# Design review: a nanobody against a nuclear transport factor 2 family protein

Target, a nuclear transport factor 2 family protein from Paracoccaceae: MQYSEVIAQMKRRADCLLRGDLDNLVKEYVFPFPVDLLSTRLVVCNPEDGRAMLDLQRKSLIERGVTTLHPEVTAIDLPRTGRLRIWVDWHEMAPTQDAVRVSSAVYYCSVHGGQLKFEMINYVRLSMPEMQPQFAALALSA

Starting nanobody: DVQLQESGGGLVQAGGSLRLSCAASGSLFDFAFTGWWRQAPGKEREFVARIDRDGDTTLADSVKGRFTISIDSAENTLALQMNRLKPEDTAVYYCFAIDGFHYWGQGTQVTVSS

Predicted complex (target, then binder):
């Protein structure tokens, strides 16, 4: 899978997220789907819980006035055949804000039919750490 | 490449017990978590149980109180103890592991007869 195709899929996911096309986003997950949020692990076991997580993320972006979510892919590696890790800095563009907020994530991916499937996400930096309790409330972490 | 191999499946009467084992080609502690899914004929794959490297476990509601998941660190095996088996537990049971990527075993058949 080429670098440009990775970028294109990440851009499509950002657009889907902001417009609320969550069903198409959830179809790209492989369950069980771990999400690490700094000190908290959420394990998403089904598409309905995956949709709820994405909807909370979308609502948080909209509440903060974000109109564009720009992915900067900072690294890709190929630790195994058919498997990728993708480092993405997500730049949150809001017309009313002077500074761009950034989240950083590592995506664990496989390739199926020329598209990425996401097996895990590790958020190593959150754009609004003060929102972590709201994301942690979705985590059914042990 | 990670290899997972299930064993311990078979035919058992309702109310009986089975113990499934999963051997991994590498240390089970290299994974974020490991666990079991099952698939009955004509049904979608269903989560059964998982355990993380800290020993925290999660079980599906349908098996709570009957199944126990554990890691034998000395044998480097993942185990699923299945007690009070019911005919609806009949399925192919798959071992899975996640180090960020998913790995699946080939599955082992469990059949529970009335």
């Amino acid at each position: 899978m080429q670098y440009s195709e990775v970028i294109a899929q990440m851009k499509r996911r950002a657009d889907c997220l902001l417009r609320g096309d969550l069903d198409n986003l959830v179809k790209e997950y492989v369950f069980p789907f771990p999400v690490d949020l700094l000190s908290t692990r959420l394990v998403v076991c089904n598409p309905e819980d995956g949709r709820a997580m994405l909807d909370l993320q979308r609502k948080s972006l909209i509440e903060r006035g974000v109109t564009t979510l720009h992915p900067e892919v900072t690294a890709i590696d190929l630790p195994r055949t058919g498997r990728l890790r993708i480092w993405v800095d997500w730049h949150e563009m809001a017309p009313t804000q002077d500074a761009v907020r950034v989240s950083s994530a590592v995506y664990y991916c496989s390739v199926h039919g020329g598209q990425l499937k996401f097996e895990m996400i590790n958020y190593v930096r959150l754009s609004m750490p003060e929102m972590q309790p709201q994301f942690a409330a979705l985590a059914l972490s042990a | 490449d990670v290899q997972l191999q299930e064993s311990g499946g078979g035919l058992v009467q309702a109310g009986g017990s089975l113990r499934l084992s999963c051997a991994a080609s590498g240390s089970l502690f290299d994974f974020a978590f490991t666990g079991w899914w099952r698939q009955a004929p004509g049904k979608e794959r269903e989560f059964v149980a998982r355990i993380d490297r800290d020993g925290d476990t999660t079980l599906a509601d349908s098996v709570k109180g009957r199944f126990t998941i554990s890691i034998d660190s000395a044998e480097n095996t993942l185990a699923l103890q299945m007690n009070r088996l019911k005919p609806e537990d009949t399925a192919v049971y798959y071992c899975f592991a996640i180090d960020g990527f998913h790995y699946w075993g080939q599955g082992t058949q469990v059949t529970v007869s009335s």

The site comprised target strand residues P34, R41, V43, R83, L84, R85, Y108, C109, E119 and M120, with loop residues V30, F31, P32, C45, P79 and R80. All structures and binding effects here were computed rather than measured, so each outcome is a prediction. Numbering is sequential along each chain and follows no antibody scheme.

## G100Y and H102I

Engineered into CDR3 of the starting nanobody, G100Y and H102I loosened predicted binding. Neither design could be placed reliably on the target, so contacts offered no explanation. The starting sequence remained the current lead.

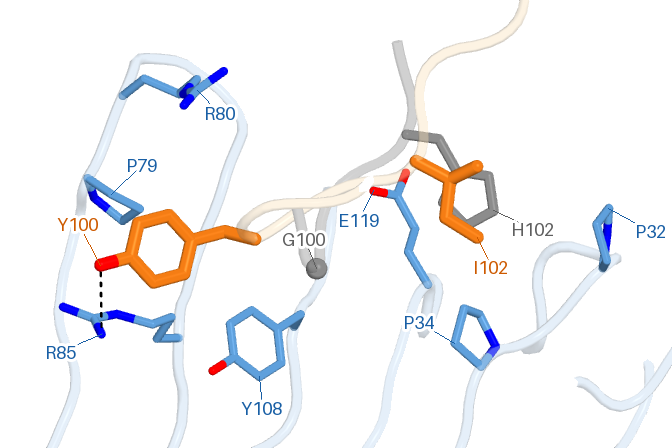
G100Y and H102I, with old side chains in gray, new ones in orange, and target residues including P32, Y108 and E119 in blue. Here and below, any dashes link polar atoms that lie close in one sampled model; the text counts only contacts that most of the models share.

## D56S

The D56S variant, altered in CDR2, was predicted to engage the target more strongly than the current lead did. The nanobody now took up a credible position, although S56 made no lasting contact with the target. Removing a negative charge may have helped indirectly, but the contacts did not show how. D56S was carried forward.

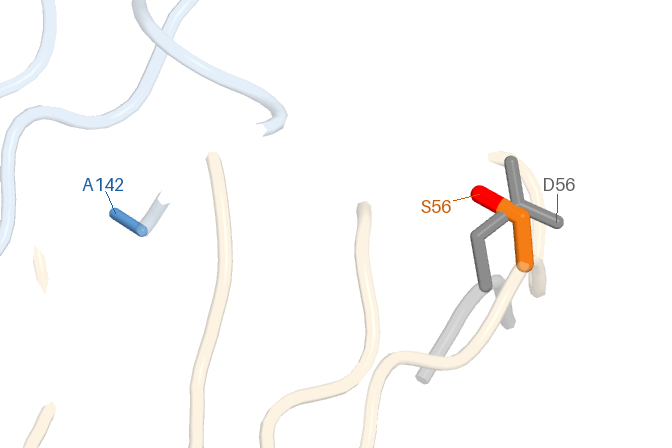
D56S, shown with target A142.

## A32L and F101W

With A32L in CDR1 and F101W in CDR3, affinity was estimated to be higher than that of the current lead. Binder A32 had only grazed target R41, whereas leucine reached target M120. The tryptophan kept phenylalanine's contacts with target P79, R83, R85 and Y108, exchanged L84 for E119, and hydrogen-bonded to the C109 backbone, which a phenyl ring, lacking the indole NH, cannot do.

Binder W37 also met target C45, and binder Y103 gained packing and a hydrogen bond with target R83. Both larger side chains plausibly filled the interface better, but their contributions were not separated. Both were kept.

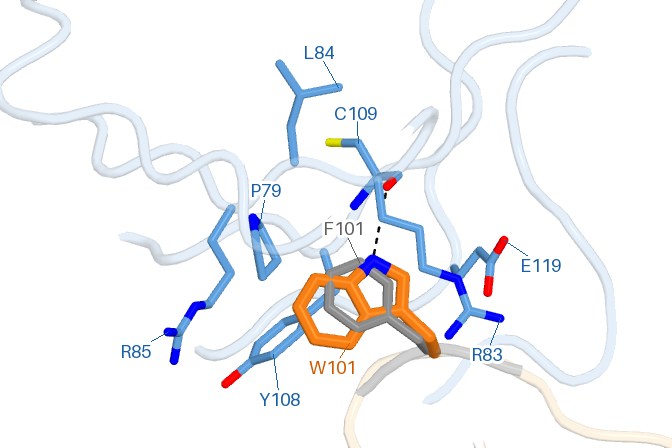
F101W among target P79, R83, L84, R85, Y108, C109 and E119.

## L32D

The L32D variant probably bound worse, according to the prediction. This CDR1 residue left target M120 to lie against target R41 in a salt bridge. Binder F47 lost target A142, while binder H102 lost target F31 and moved a hydrogen bond from the backbone of target E119 to its side chain. The new charge pair apparently did not repay the lost nonpolar contact and the cost of taking a carboxylate out of water. Leucine stayed.

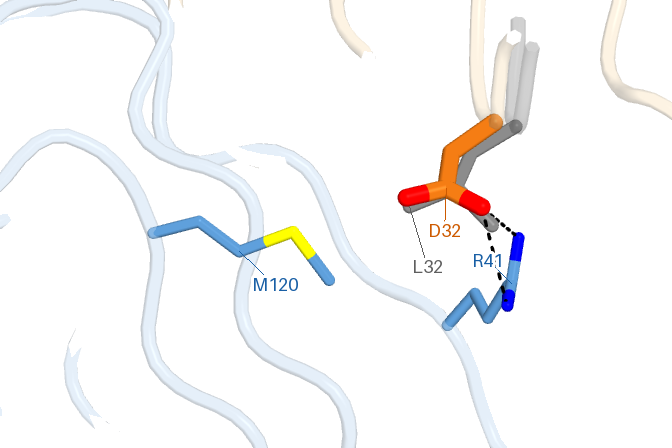
L32D with target R41 and M120.

## T58S

If T58S was introduced into CDR2, binding was expected to stay about the same. Neither threonine nor serine touched the target consistently, so the missing methyl group probably mattered little. Binder F47 lost target A142 and binder H102 lost a hydrogen bond to the target E119 backbone, which suggested that these contacts were dispensable. The current lead kept T58.

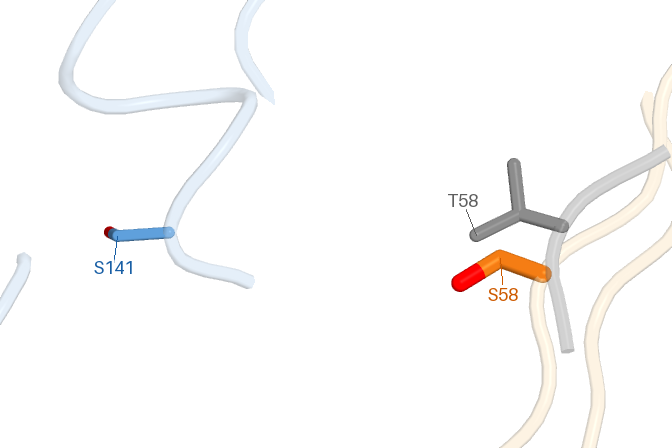
T58S, shown with target S141.

## R50Y

Taken on its own, R50Y in CDR2 appeared to favor binding in the model. Arginine had rested against target V43 and hydrogen-bonded to the target A142 backbone, and tyrosine kept only the V43 contact. An uncharged ring may have suited the valine better, especially on a target already rich in arginine. Binder F47 and H102 shifted just as they had with L32D, so those shifts were unlikely to explain the gain. R50Y joined the current lead.

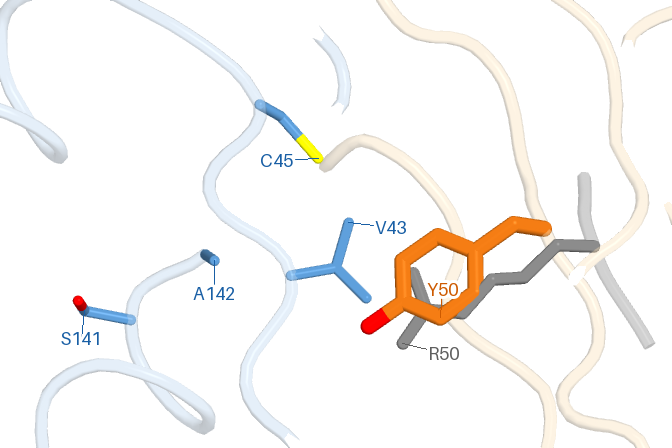
R50Y with target V43, C45, S141 and A142.

## F33L

Built into the current lead, the CDR1 replacement F33L tightened predicted binding. Phenylalanine had touched target P34, R41 and V43. Leucine kept P34 and V43, while the neighboring binder L32 picked up target R41 and binder W104 lost target P32. The smaller side chain may have let CDR1 settle more comfortably while still covering the nonpolar patch. F33L was retained.

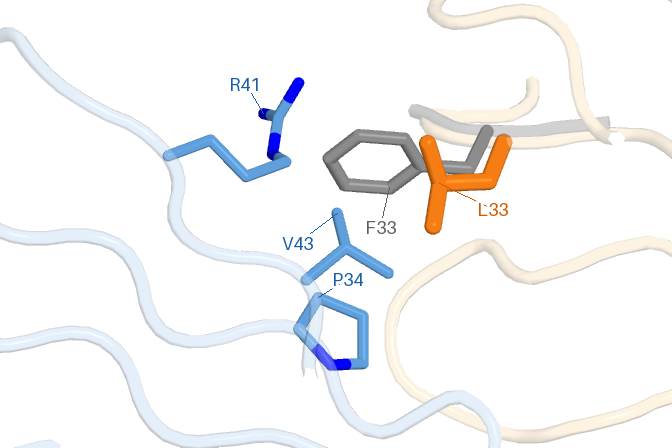
F33L beside target P34, R41 and V43.

## L32F

The L32F variant was modelled as engaging the target less strongly than the current lead did. Leucine had spanned target R41 and M120, but phenylalanine held only M120, and binder L33 slipped off target P34. The rigid ring seemed to fit this part of CDR1 less well, so being hydrophobic was not enough. The replacement was dropped.

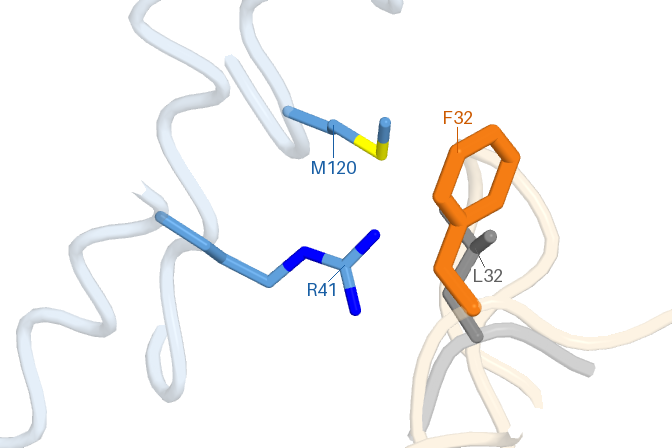
L32F with target R41 and M120.

## Y50R and I98F

The affinity of the variant carrying Y50R in CDR2 and I98F in CDR3 was estimated to be far lower than that of the current lead. Binder Y50 by now touched target V43 and C45, and arginine kept only V43. Binder I98 had covered target P32 and P34, whereas phenylalanine left P32 and extended to target E119 and M120.

Binder D1 gained a salt bridge to target R83, but binder D52 lost its bridge to target R41, and binder L33 lost target P34. Undoing R50Y probably cost something, and the bulkier ring may have displaced its neighbors, though this step did not isolate I98F. Neither was kept.

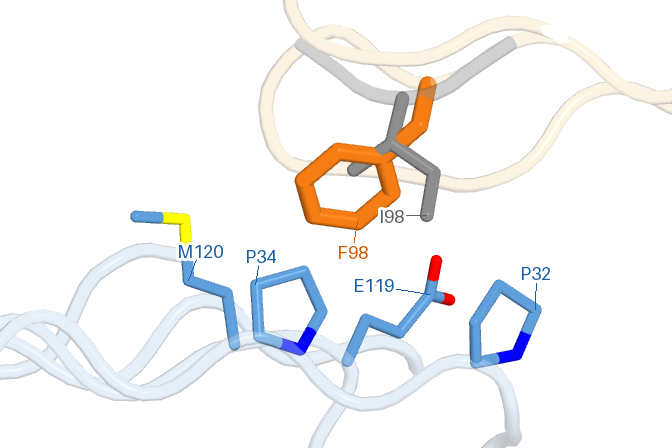
I98F with target P32, P34, E119 and M120.

## D52G and Y103E

The variant with D52G in CDR2 and Y103E in CDR3 probably bound worse, as computed. Glycine removed the salt bridge to target R41, although binder R53 also no longer sat close to that like charge. Glutamate formed a salt bridge with target R83 in place of tyrosine's hydrogen bond and packing. Either the lost bridge or the lost aromatic surface could have been responsible. The current lead was unchanged.

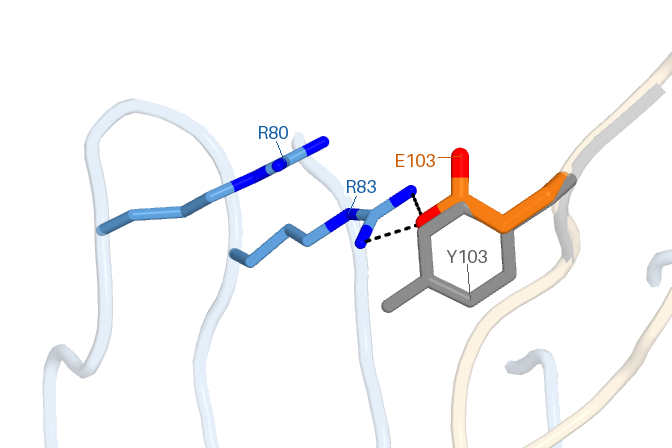
Y103E with target R80 and R83.

## G100T

If G100T was introduced into CDR3, binding was predicted to weaken sharply. Glycine had only brushed target Y108, E119 and M120, while threonine pressed against Y108 and M120. Contacts then failed across the binder: L33 lost target P34, D52 its salt bridge to target R41, and H102 its packing against target P32. Glycine probably allowed a close approach, or a backbone shape, that a branched side chain prevented. G100 stayed.

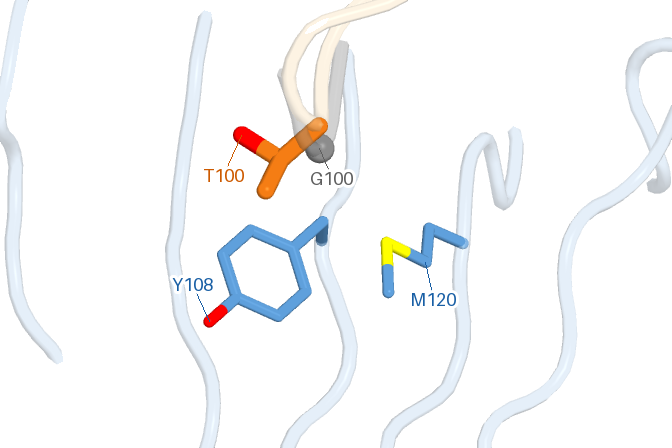
G100T beside target Y108 and M120.

## L33D

On its own, L33D appeared to disfavor predicted binding strongly. The CDR1 aspartate abandoned target P34 and V43 for a salt bridge with target R41. Binder D52 lost its own bridge to that arginine, and binder L32 lost both target R41 and M120. The new charge thus seemed to displace an existing pairing while stripping away the loop's nonpolar contacts. It was not adopted.

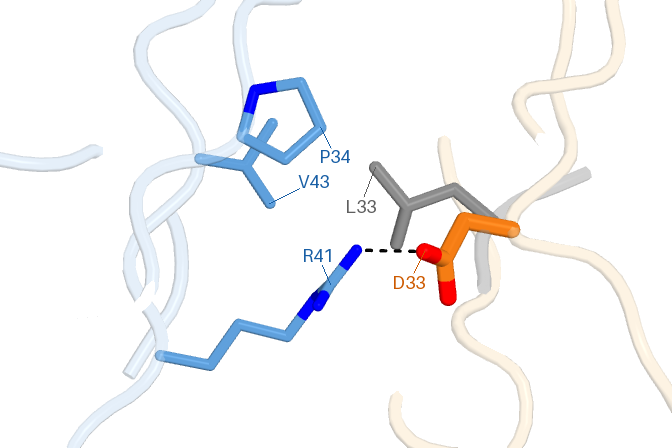
L33D with target P34, R41 and V43.

## H102K

Engineered into CDR3 of the current lead, H102K loosened modelled binding. Histidine had nestled against target V30, P32 and E119, hydrogen-bonding to the P32 backbone and the E119 side chain, while its own backbone bonded to target R83 and E119. Lysine preserved most of this and added contact with target F31, hydrogen bonds to the V30 and E119 backbones, and a salt bridge with E119. Binder L33 also gained target R41, and binder R53 was no longer near that charge.

These contacts did not explain the decline. One possibility was the cost of immobilizing and partly burying a flexible, charged chain. Histidine was retained.

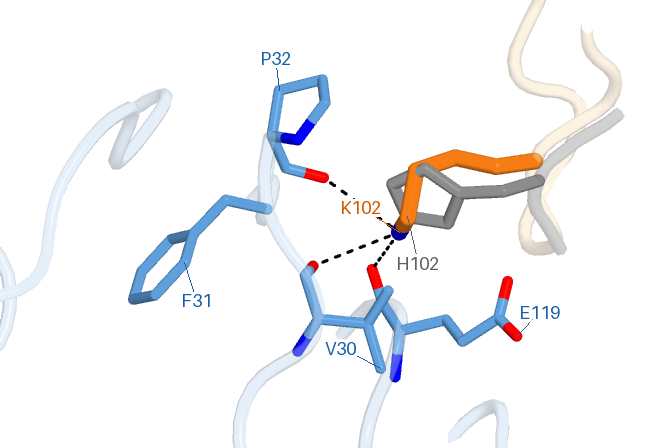
H102K among target V30, F31, P32 and E119.

## I98V

The I98V variant was predicted to engage the target about as strongly as the current lead did. Shorter by one carbon, this CDR3 side chain kept target P34 but no longer reached P32, and nothing else shifted. That extra reach seemed to contribute little. The current lead kept isoleucine.

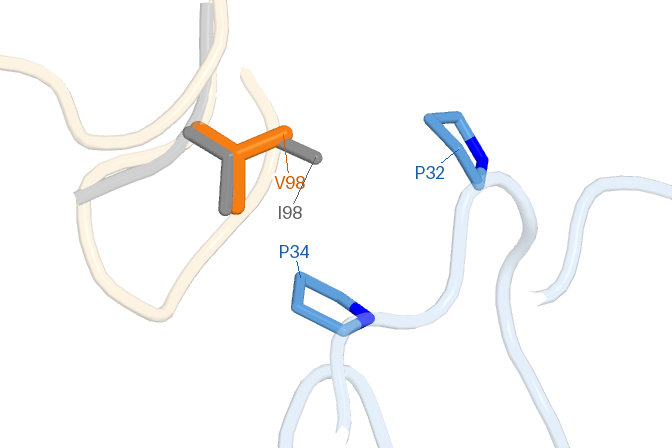
I98V with target P32 and P34.

## W101K

The W101K variant's affinity was estimated to be far below that of the current lead. The CDR3 tryptophan had contacted target P79, R83, L84, R85, Y108 and E119 and hydrogen-bonded to the C109 backbone. Lysine retained only R83. Binder D99 gained a salt bridge to that arginine, but binder H102 lost its backbone hydrogen bond to it and binder Y103 its packing. A narrow, positive chain was presumably a poor substitute for a broad ring among arginines. W101 stayed.

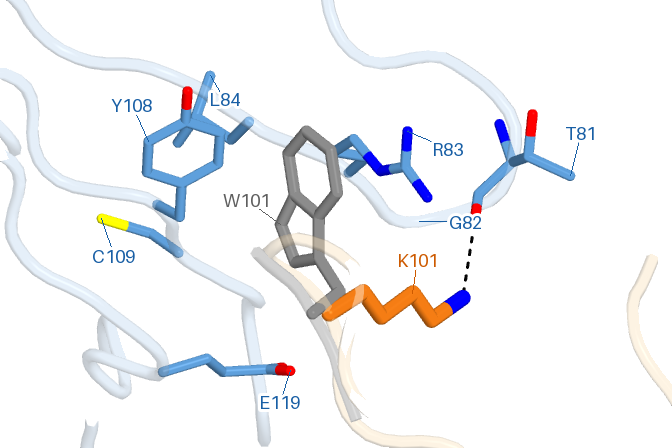
W101K with target residues including R83, L84, Y108, C109 and E119.

## G100M and H102Y

The variant combining G100M and H102Y probably bound far worse, by the prediction. It had no dependable placement on the target, so nothing could be compared with glycine's light touch or histidine's hydrogen bonds. Crowding at binder position 100 would agree with G100T, but the tyrosine could also have contributed. Both were discarded.

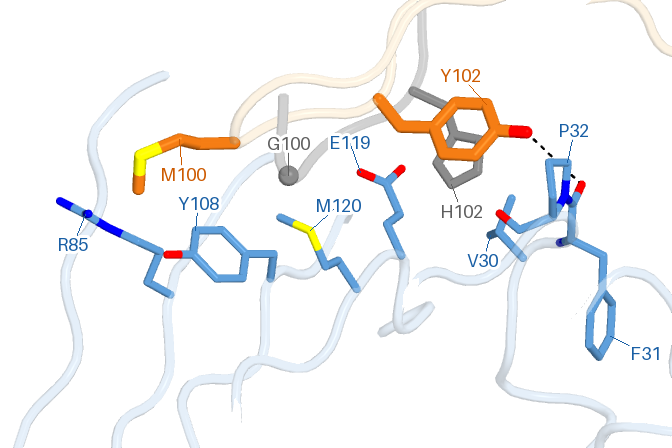
G100M and H102Y with target residues including V30, P32, Y108, E119 and M120.

## G100V and H102V

If G100V and H102V were introduced together, binding was expected to weaken greatly. Again the complex could not be modelled with confidence. Valine is branched like threonine and may have been similarly obstructive at binder position 100, while at 102 it could not supply histidine's side-chain hydrogen bonds. Their effects could not be separated, and neither was kept.

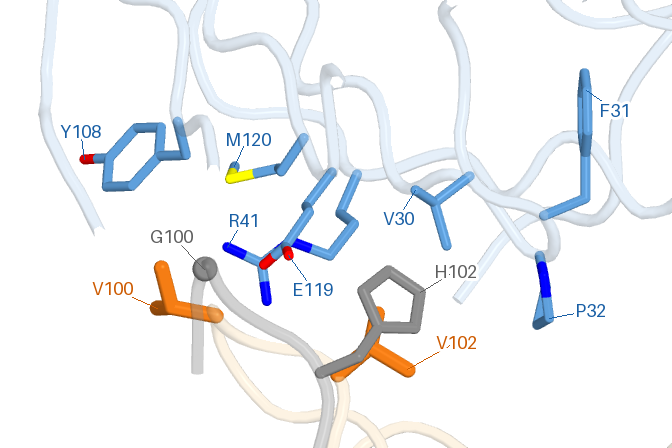
G100V and H102V with target residues including V30, P32, Y108, E119 and M120.

## The final design: A32L, F33L, R50Y, D56S and F101W

Best design overall: DVQLQESGGGLVQAGGSLRLSCAASGSLFDFLLTGWWRQAPGKEREFVAYIDRDGSTTLADSVKGRFTISIDSAENTLALQMNRLKPEDTAVYYCFAIDGWHYWGQGTQVTVSS

This design was predicted to bind far better than the starting nanobody, with a confidently modelled interface.

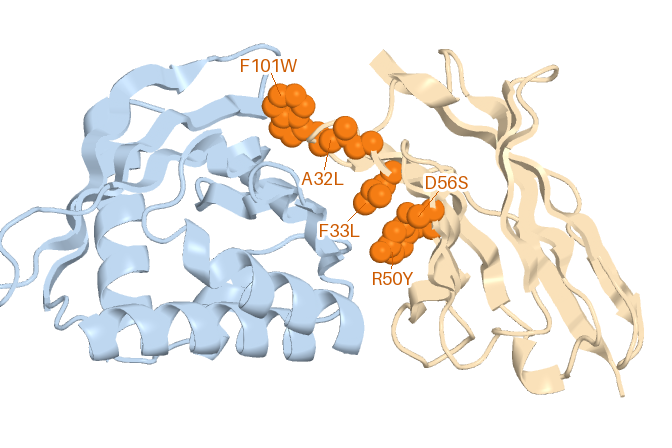
The final complex, with the target in pale blue, the binder in pale orange, and side chains that differ from the start as orange spheres.

## What this target wants from a binder

The predictions favored an interface anchored by CDR3: tryptophan at 101 in the patch around target R83, R85 and Y108, glycine at 100, and histidine at 102 against target P32 and E119. Binder Y103 lay against target R83 and binder D52 paired with target R41, though these two were only replaced together.

Elsewhere, the predictions favored uncharged side chains of the right size: leucine at binder 32 for target R41 and M120, leucine at 33 for target P34 and V43, tyrosine at 50 for target V43 and C45, and isoleucine or valine at 98. Serine was preferred to aspartate at 56 despite making no lasting contact, and 58 accepted threonine or serine. Binder W37, F47 and F96 added aromatic contacts around target F31, P32 and C45 but were never varied.

The predictions disfavored every variant with a side chain at binder 100, along with lysine at 101 or 102 and phenylalanine at 32. They also disfavored aspartate at 32 or 33, where a new salt bridge came at the price of nonpolar packing.